# Side-Chain Changes at a Minibinder Interface with BioD

The target is BioD, the ATP-dependent dethiobiotin synthetase from Thermodesulfobacteriaceae.

Target sequence: MILFVVGTDTGIGKTVATGILARALMGGGKRVITQKPVQTGTTSPEDIECHRRVMELPPDPPELLKLTCPYIFPYPAAPETAARVAGKDISLETIIKAAQTLARKHDFLLIEGAGGLLVPLTATTTTADLILALKAKAVVVSPARLGTINHTLLTLEALKTRGIPVKGLVYNLFLAKDPFLAQESLRAITQRADIARTFTLPPLEGLSADKKLLEAARRFLLED

Starting minibinder sequence: MSKKDRAILRIMIKLHPDWFKELTGRDVDYKTVSDEELEEIEEKISERFGGEGAKVFLNYSEDMLEDYLGISDEKFEKYAKPSDDD

Structure prediction before any mutation:
């Protein structure tokens, strides 16, 4: 199964959420790997490294990293822009083949997108086009911060309009400043959108997750 | 712990010394680590994933060694031994 982790924006904790979901599946006896097709704003596979830290696994060897993080661009921008600044082109075919190779060897492949759903990957394609080409299910990650209701509903509408199935919503509390407002914002989202399941991710100390949190993440992913 | 599992752990220690240093709080040298130390390391890994955690880690590591490093079961003991390569 391919799950595509889609954020409502950048900097919302999509990377930690991806790692927690992957670790939860591994603890349930699943073969799991993650992919970050395009890493921008750095010279290293930082998001893959974060996934592996959260999953409590060693770093990827170079041969695996070619599949889990095919593109790394130093310029902090949307993938299309970062590639153009580097004088490179992103091949959707390269990303799809890498993802398919990983998916054949694992029960679950979790793919973390760069930024939001409509972020350009090439001159003519967005992350949404990649999700469709992979026939993936979306997992939406929303932050508990001002504006999340609007951003989450817009993301869900764009997914629905494109016929992309939504596995569920991960509601990330690490940015929350007011617990009542965080809870009311989640309620407003779930009242207005047909979301099958939600999982609330609390703030984590040192990227560690307790057994109860991992069990809740597994129920979110595996139970219907 | 099986002979195969010990060989996998030694290879993983050889490949990722800093990861095992973080796990154990000390430097672990794949050349000198004892079978008793490997059992202790396995227990620490199990604590991180619950009661089946070492099995999860060892299965992941075995698959990674075979699929991406070209190290099959028949070669695990060979690659677990000290070498002049480093």

All structures, contacts and changes in binding described here were computed, not measured.

## 1. Y60F

Y60 sat on the binder's fourth helix and packed against I33 and L57 of the target. The change removed only its hydroxyl. Here's the takeaway for Y60F: binding was predicted to deteriorate sharply, and the starting design remained the current lead. The model could no longer place the binder with confidence. The hydroxyl probably mattered, though the listed contacts don't show how.

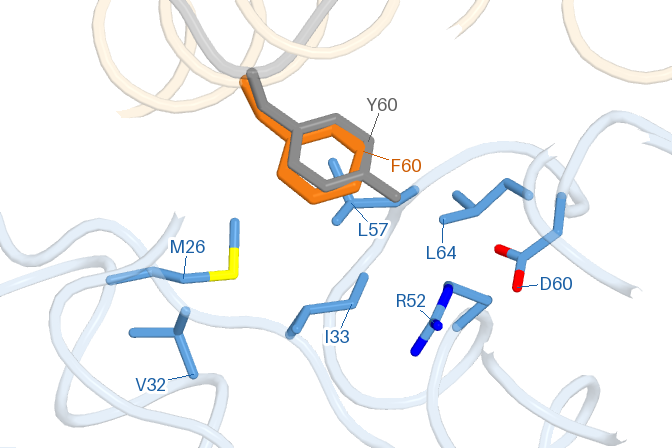
Close-up of Y60F, with the old side chain gray, the new one orange, and target residues including M26, I33 and L57 blue. Here and below, any dashes link polar atoms that lie close in one sampled model; the text follows the consensus of the predictions, so the two can differ.

## 2. Y60W

The same tyrosine, touching target I33 and L57, was next changed to the larger tryptophan. Relative to the current lead, predicted binding deteriorated, though less severely than in the previous step, and the lead stayed. W60 kept L57 and picked up target P58, but lost I33. The bigger ring system may simply suit this spot less well.

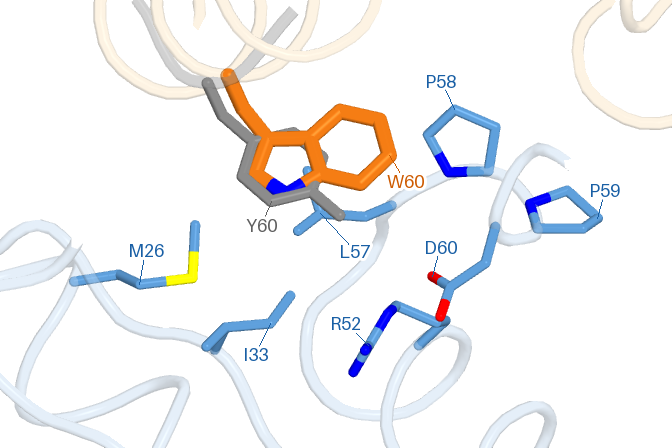
Close-up of Y60W near target residues I33, L57 and P58.

## 3. W19V, Y60W, L69R

W19, on the binder's second helix, packed on target E56, L57 and P58, and its side chain hydrogen-bonded to the backbone of L57. Y60 packed on target I33 and L57, and L69, on helix 4, packed on target P61. For this triple variant, predicted affinity fell far below the current lead, which was kept. No reliable placement emerged. Valine cannot replace tryptophan's hydrogen bond or its broad surface, which may have contributed, but the three effects can't be separated.

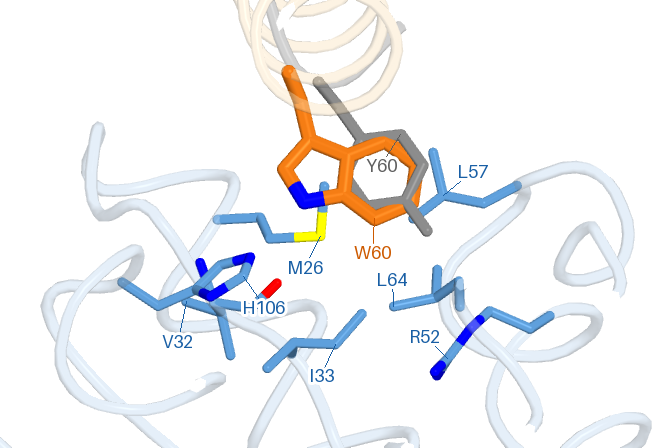
Close-up of Y60W, the variant laid onto the earlier design's pose, near target residues I33 and L57.

## 4. W19E, R48Y, V56M

W19 again held target E56, L57 and P58. R48, on helix 3, made a backbone hydrogen bond to target R23 and a salt bridge with target E56. V56, on helix 4, packed on target M26. Introduced together, these changes were predicted to impair binding severely, so the lead stood. The modelled complex lost its definition. One plausible factor is that W19E set a negative charge beside apolar L57 and P58 and close to acidic E56, but no single change can be blamed.

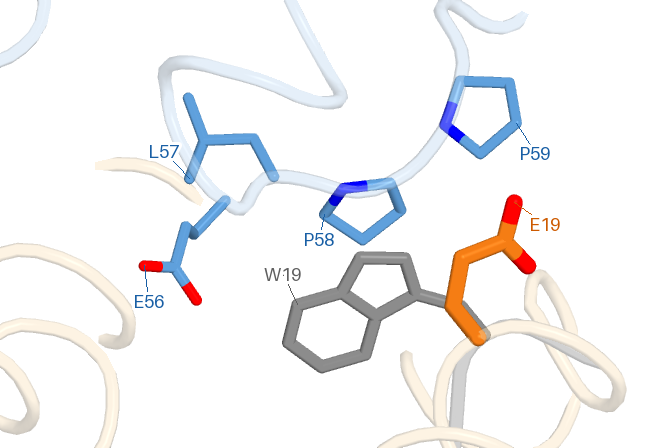
Close-up of W19E, the variant laid onto the earlier design's pose, near target residues E56, L57 and P58.

## 5. R48P

R48 was changed alone this time, from the residue that paired with target E56 to an uncharged proline. Here's the takeaway for R48P: binding was predicted to improve, and the variant became the current lead. P48 kept the backbone hydrogen bond to target R23 and the packing on E56, but lost the salt bridge. Nearby, binder F49 gained contact with R23, and L69 with target E63. Those gains may have compensated, but the contacts don't fully explain the improvement.

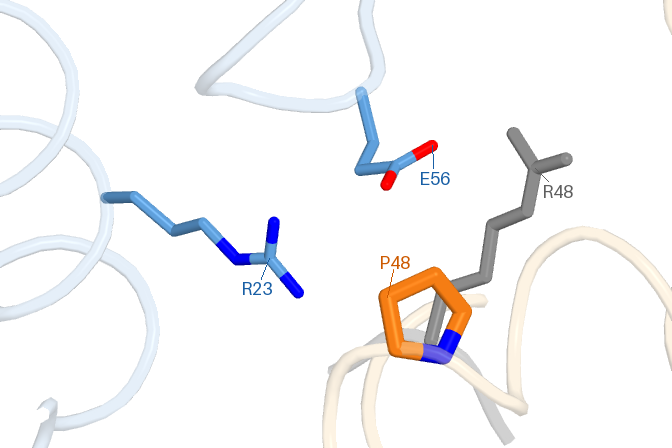
Close-up of R48P near target residues R23 and E56.

## 6. E22I, Y60E, L69F

E22, on helix 2, formed a salt bridge with target R53. Y60 now packed on target M26, I33 and L57, and L69 on P61 and E63. Relative to the current lead, predicted binding deteriorated greatly, and the lead was unchanged. The model found no dependable arrangement. Y60E would put a charge among apolar residues, and E22I would remove a partner for R53; either could have hurt.

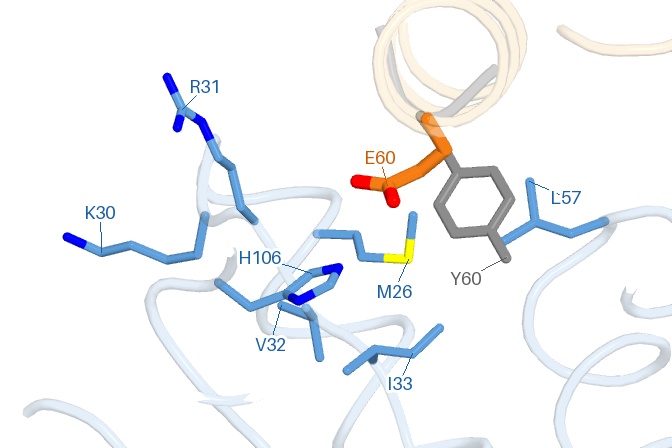
Close-up of Y60E, the variant laid onto the earlier design's pose, near target residues M26, I33 and L57.

## 7. D63N

D63, on helix 4, formed a salt bridge with target R31. Asparagine is similar in size but uncharged. For the D63N variant, predicted affinity rose above that of the current lead, and the change was carried forward. N63 still packed on R31, while binder D67 now formed a salt bridge with it. F49 gained target M26, whereas H16 lost P59 and Y60 lost M26. Perhaps D67 met R31's need for a negative partner, making a second acid unnecessary.

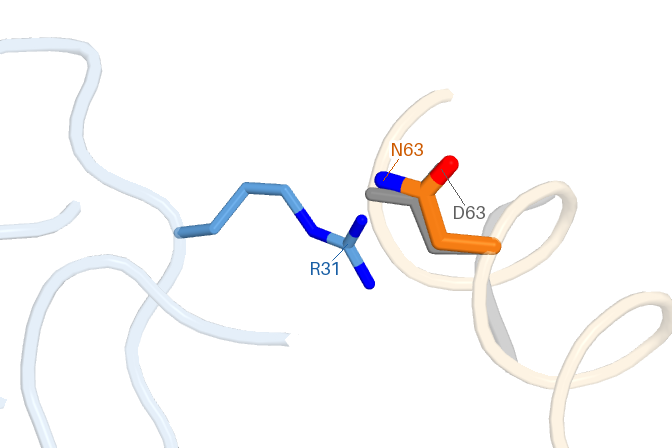
Close-up of D63N near target residue R31.

## 8. F49R

F49, on helix 3, packed on target R23, M26, G27 and E56. Introducing F49R was predicted to have about no effect on binding, so the lead stayed. R49 formed a salt bridge with E56 but lay close to R23, which carries the same charge. Attraction to one and repulsion from the other, along with the lost contacts to M26 and G27, may have roughly cancelled.

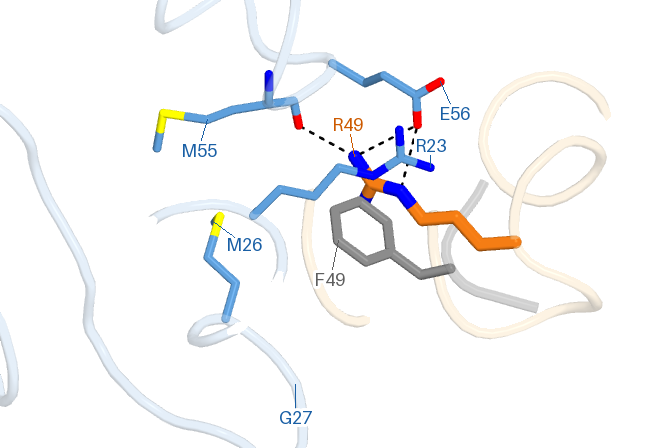
Close-up of F49R near target residues R23, M26 and E56.

## 9. T24M

T24, on helix 2, had no steady contact with the target. Here's the takeaway for T24M: predicted binding held roughly steady, and the lead was retained. M24 found no lasting contact either, which probably explains the small effect.

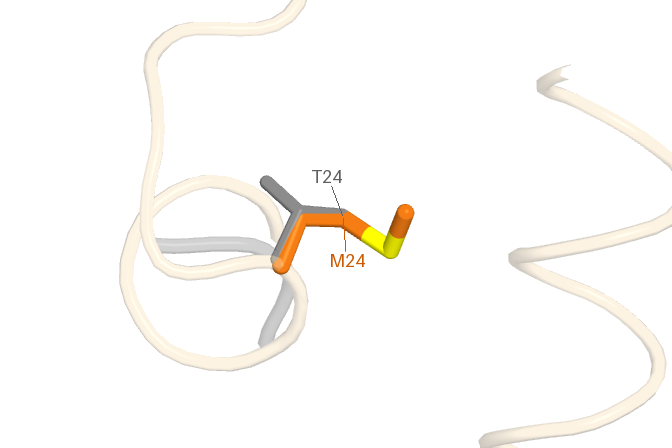
Close-up of T24M, with no target residue close enough to be drawn.

## 10. S61A

S61, on helix 4, likewise made no steady target contact. Relative to the current lead, predicted binding persisted nearly unchanged, and S61A was not carried forward. A61 also stayed clear of the target. Elsewhere, H16 gained P59 and Y60 lost I33, shifts that did not add up to a clear difference.

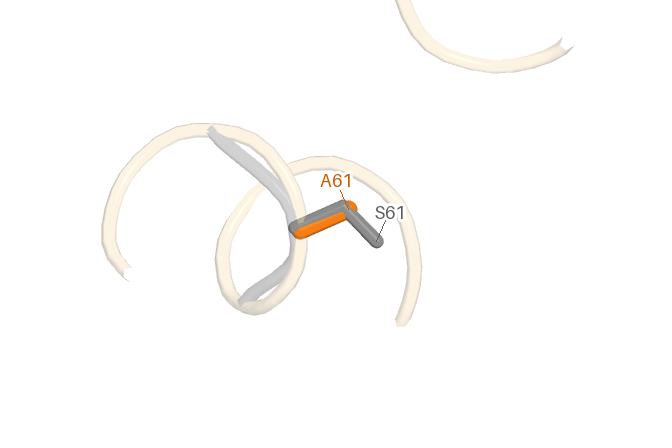
Close-up of S61A, with no target residue close enough to be drawn.

## 11. A7G, P48R, F49R

A7, on helix 1, had no steady target contact. P48 packed on target E56, and F49 on R23, M26, G27 and E56. For this variant, predicted affinity rose, and all three changes entered the current lead. R48 formed a salt bridge with E56. R49 made a backbone hydrogen bond to R23, and its side chain hydrogen-bonded to the backbones of M55 and E56. G7 touched nothing steadily; M12 gained P58 and Y60 regained M26. Two positive side chains near acidic E56 may have helped, but since F49R alone had been neutral, the gain belongs to the combination.

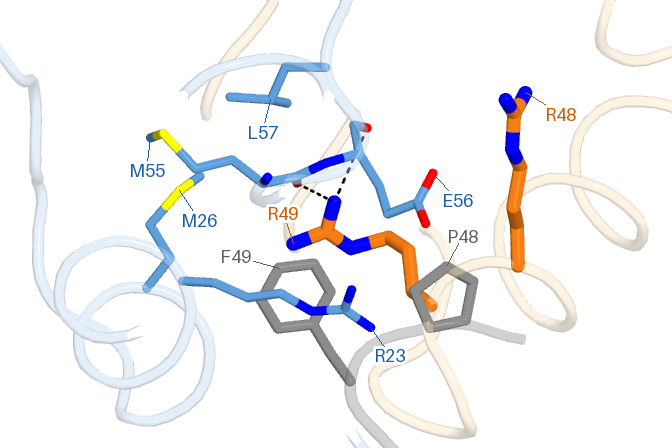
Close-up of F49R and P48R, the old binder laid onto the new pose, near target residues R23, M55 and E56.

## 12. R48Q, Y60E, D67S

R48 paired with target E56, Y60 packed on M26, I33 and L57, and D67, on helix 4, formed salt bridges with R31 and K105. Together, these changes were predicted to impair binding severely, leaving the lead in place. The binder no longer had a trustworthy pose. Two charged partners were lost and a charge was added among apolar residues, any of which might have contributed.

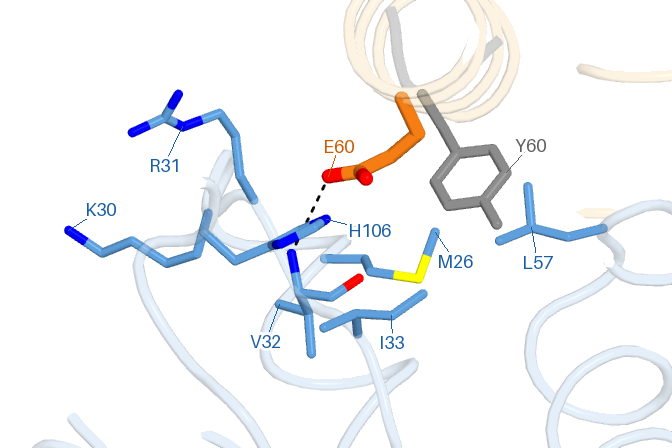
Close-up of Y60E near target residues M26, I33 and L57.

## 13. E52V, Y60V, Y68T

E52, in a loop, formed a salt bridge with target R23. Y60 packed on M26, I33 and L57, and Y68, on helix 4, on L64, L67 and H106. Here's the takeaway for the trio: binding was predicted to deteriorate drastically, and the lead remained. The predicted interface became uncertain. The set removed one charge partner and two aromatic rings, a likely but undivided loss.

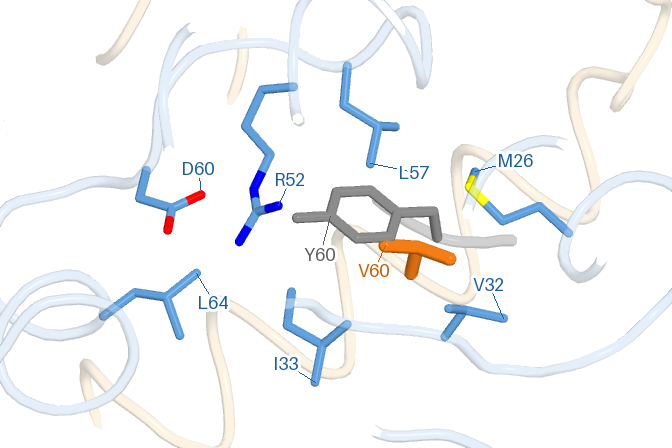
Close-up of Y60V near target residues M26, I33 and L57.

## 14. E52I, D67E, L69Q

E52 paired with target R23, D67 with R31 and K105, and L69 packed on P61 and E63. Relative to the current lead, predicted binding was far worse, and nothing was carried forward. This time the pose held. I52 packed on M26 and L57 but gave up R23; E67 kept K105 but not R31; Q69 kept only P61. R49, N63 and Y68 each lost a contact too, while F57 gained L57. Losing charge partners for two target arginines may have outweighed the new apolar contacts.

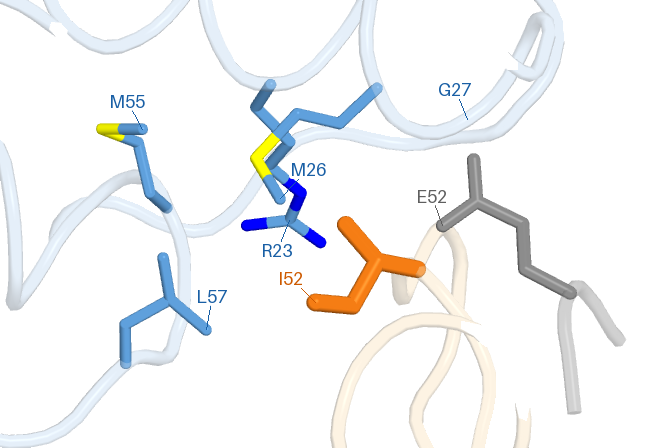
Close-up of E52I, the old binder laid onto the new pose, near target residues R23, M26 and L57.

## 15. F57W

F57, on helix 4, packed on target P58. For the F57W variant, predicted affinity stayed about level, so the lead was kept. W57 retained P58, added L57 and hydrogen-bonded through its side chain to the backbone of E56. The contacts don't explain why these additions brought no clear gain.

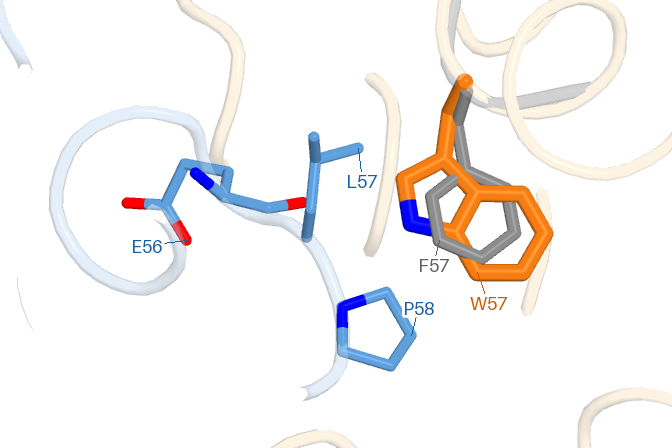
Close-up of F57W near target residues E56, L57 and P58.

## 16. M12L, E52V, Y60W

M12, on helix 1, packed on target P58, E52 paired with R23, and Y60 packed on M26, I33 and L57. Together, these changes were predicted to impair binding, and the lead stood. W60 kept all three contacts and added a side-chain hydrogen bond to the backbone of V32. However, L12 lost P58, V52 exchanged the salt bridge for packing on M26, and R49 lost its bond to M55. F57 and Y68 gained L57 and L102. The missing charge pair with R23 may have weighed most, though this set can't prove it.

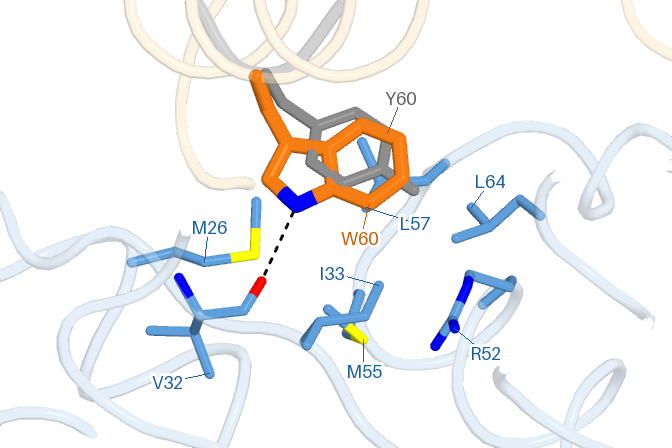
Close-up of Y60W near target residues M26, V32, I33 and L57.

## 17. R49H, E52D, F57Y

R49 made a backbone hydrogen bond to target R23 and side-chain hydrogen bonds to the backbones of M55 and E56. E52 paired with R23, and F57 packed on P58. Here's the takeaway for this set: binding was predicted to deteriorate, and the lead did not change. H49 kept E56 but lost R23 and M55. D52 had no steady contact, perhaps because aspartate is shorter than glutamate. Y57 packed on L57 and P58, while L69 lost E63. The individual costs remain unresolved.

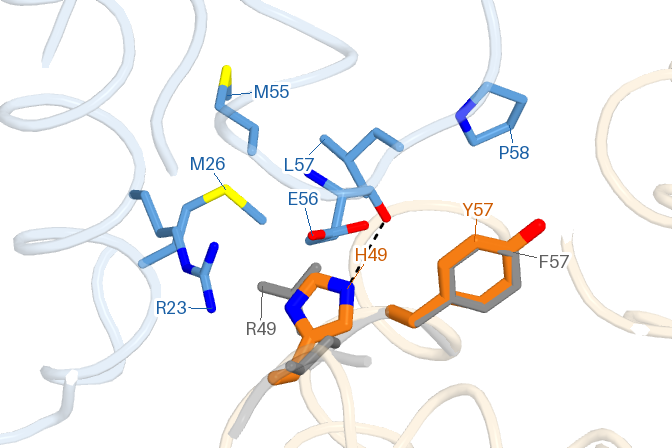
Close-up of R49H and F57Y near target residues R23, M55, E56 and P58.

## The Resulting Design

The best design overall was the one from step 11, predicted to bind far better than the start. It differs from the start by A7G, F49R and D63N; position 48 had returned to arginine.

Final design sequence: MSKKDRGILRIMIKLHPDWFKELTGRDVDYKTVSDEELEEIEEKISERRGGEGAKVFLNYSENMLEDYLGISDEKFEKYAKPSDDD

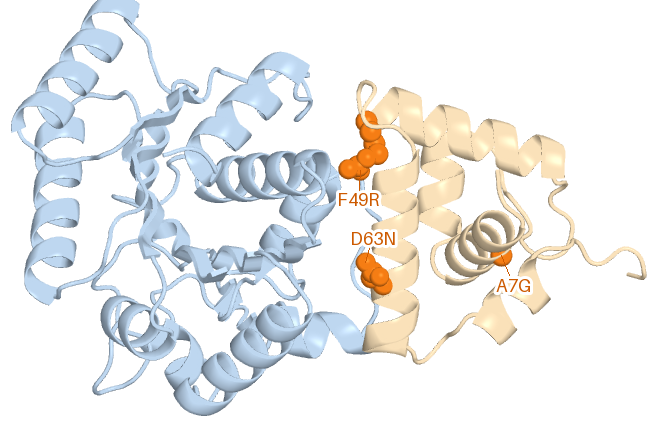
The whole final complex, with the target pale blue, the binder pale orange, and the side chains that differ from the start shown as orange spheres.

## What This Target Wants from a Binder

The predictions favor a tyrosine at binder position 60, against target M26, I33 and L57. Phenylalanine and tryptophan each fared worse alone, and every set that replaced Y60 also lost ground. Both the ring and the hydroxyl seem worth keeping.

Around this center, the target offers charges to match. Acidic E56 accommodates arginines at binder positions 48 and 49, although proline at 48 also did well in an earlier background, and R49 helped only in combination. Target R23 appears to want a glutamate at position 52: valine, isoleucine and aspartate there all came in losing sets. D67 is well placed for R31 and K105, and with it present, an uncharged asparagine at 63 was favored over aspartate.

W19 suits the stretch from E56 to P58 with its broad ring and hydrogen bond, while position 57 accepts phenylalanine or tryptophan about equally. Y68 and L69 supply further packing, but they were tested only within groups, so their separate worth is unknown.

What to avoid, on these predictions, is a charge in place of Y60 or W19, the loss of acids facing R23 and R31, and the assumption that more contacts mean tighter binding. Positions 24 and 61, which don't touch the target, offer little to gain from the changes tried.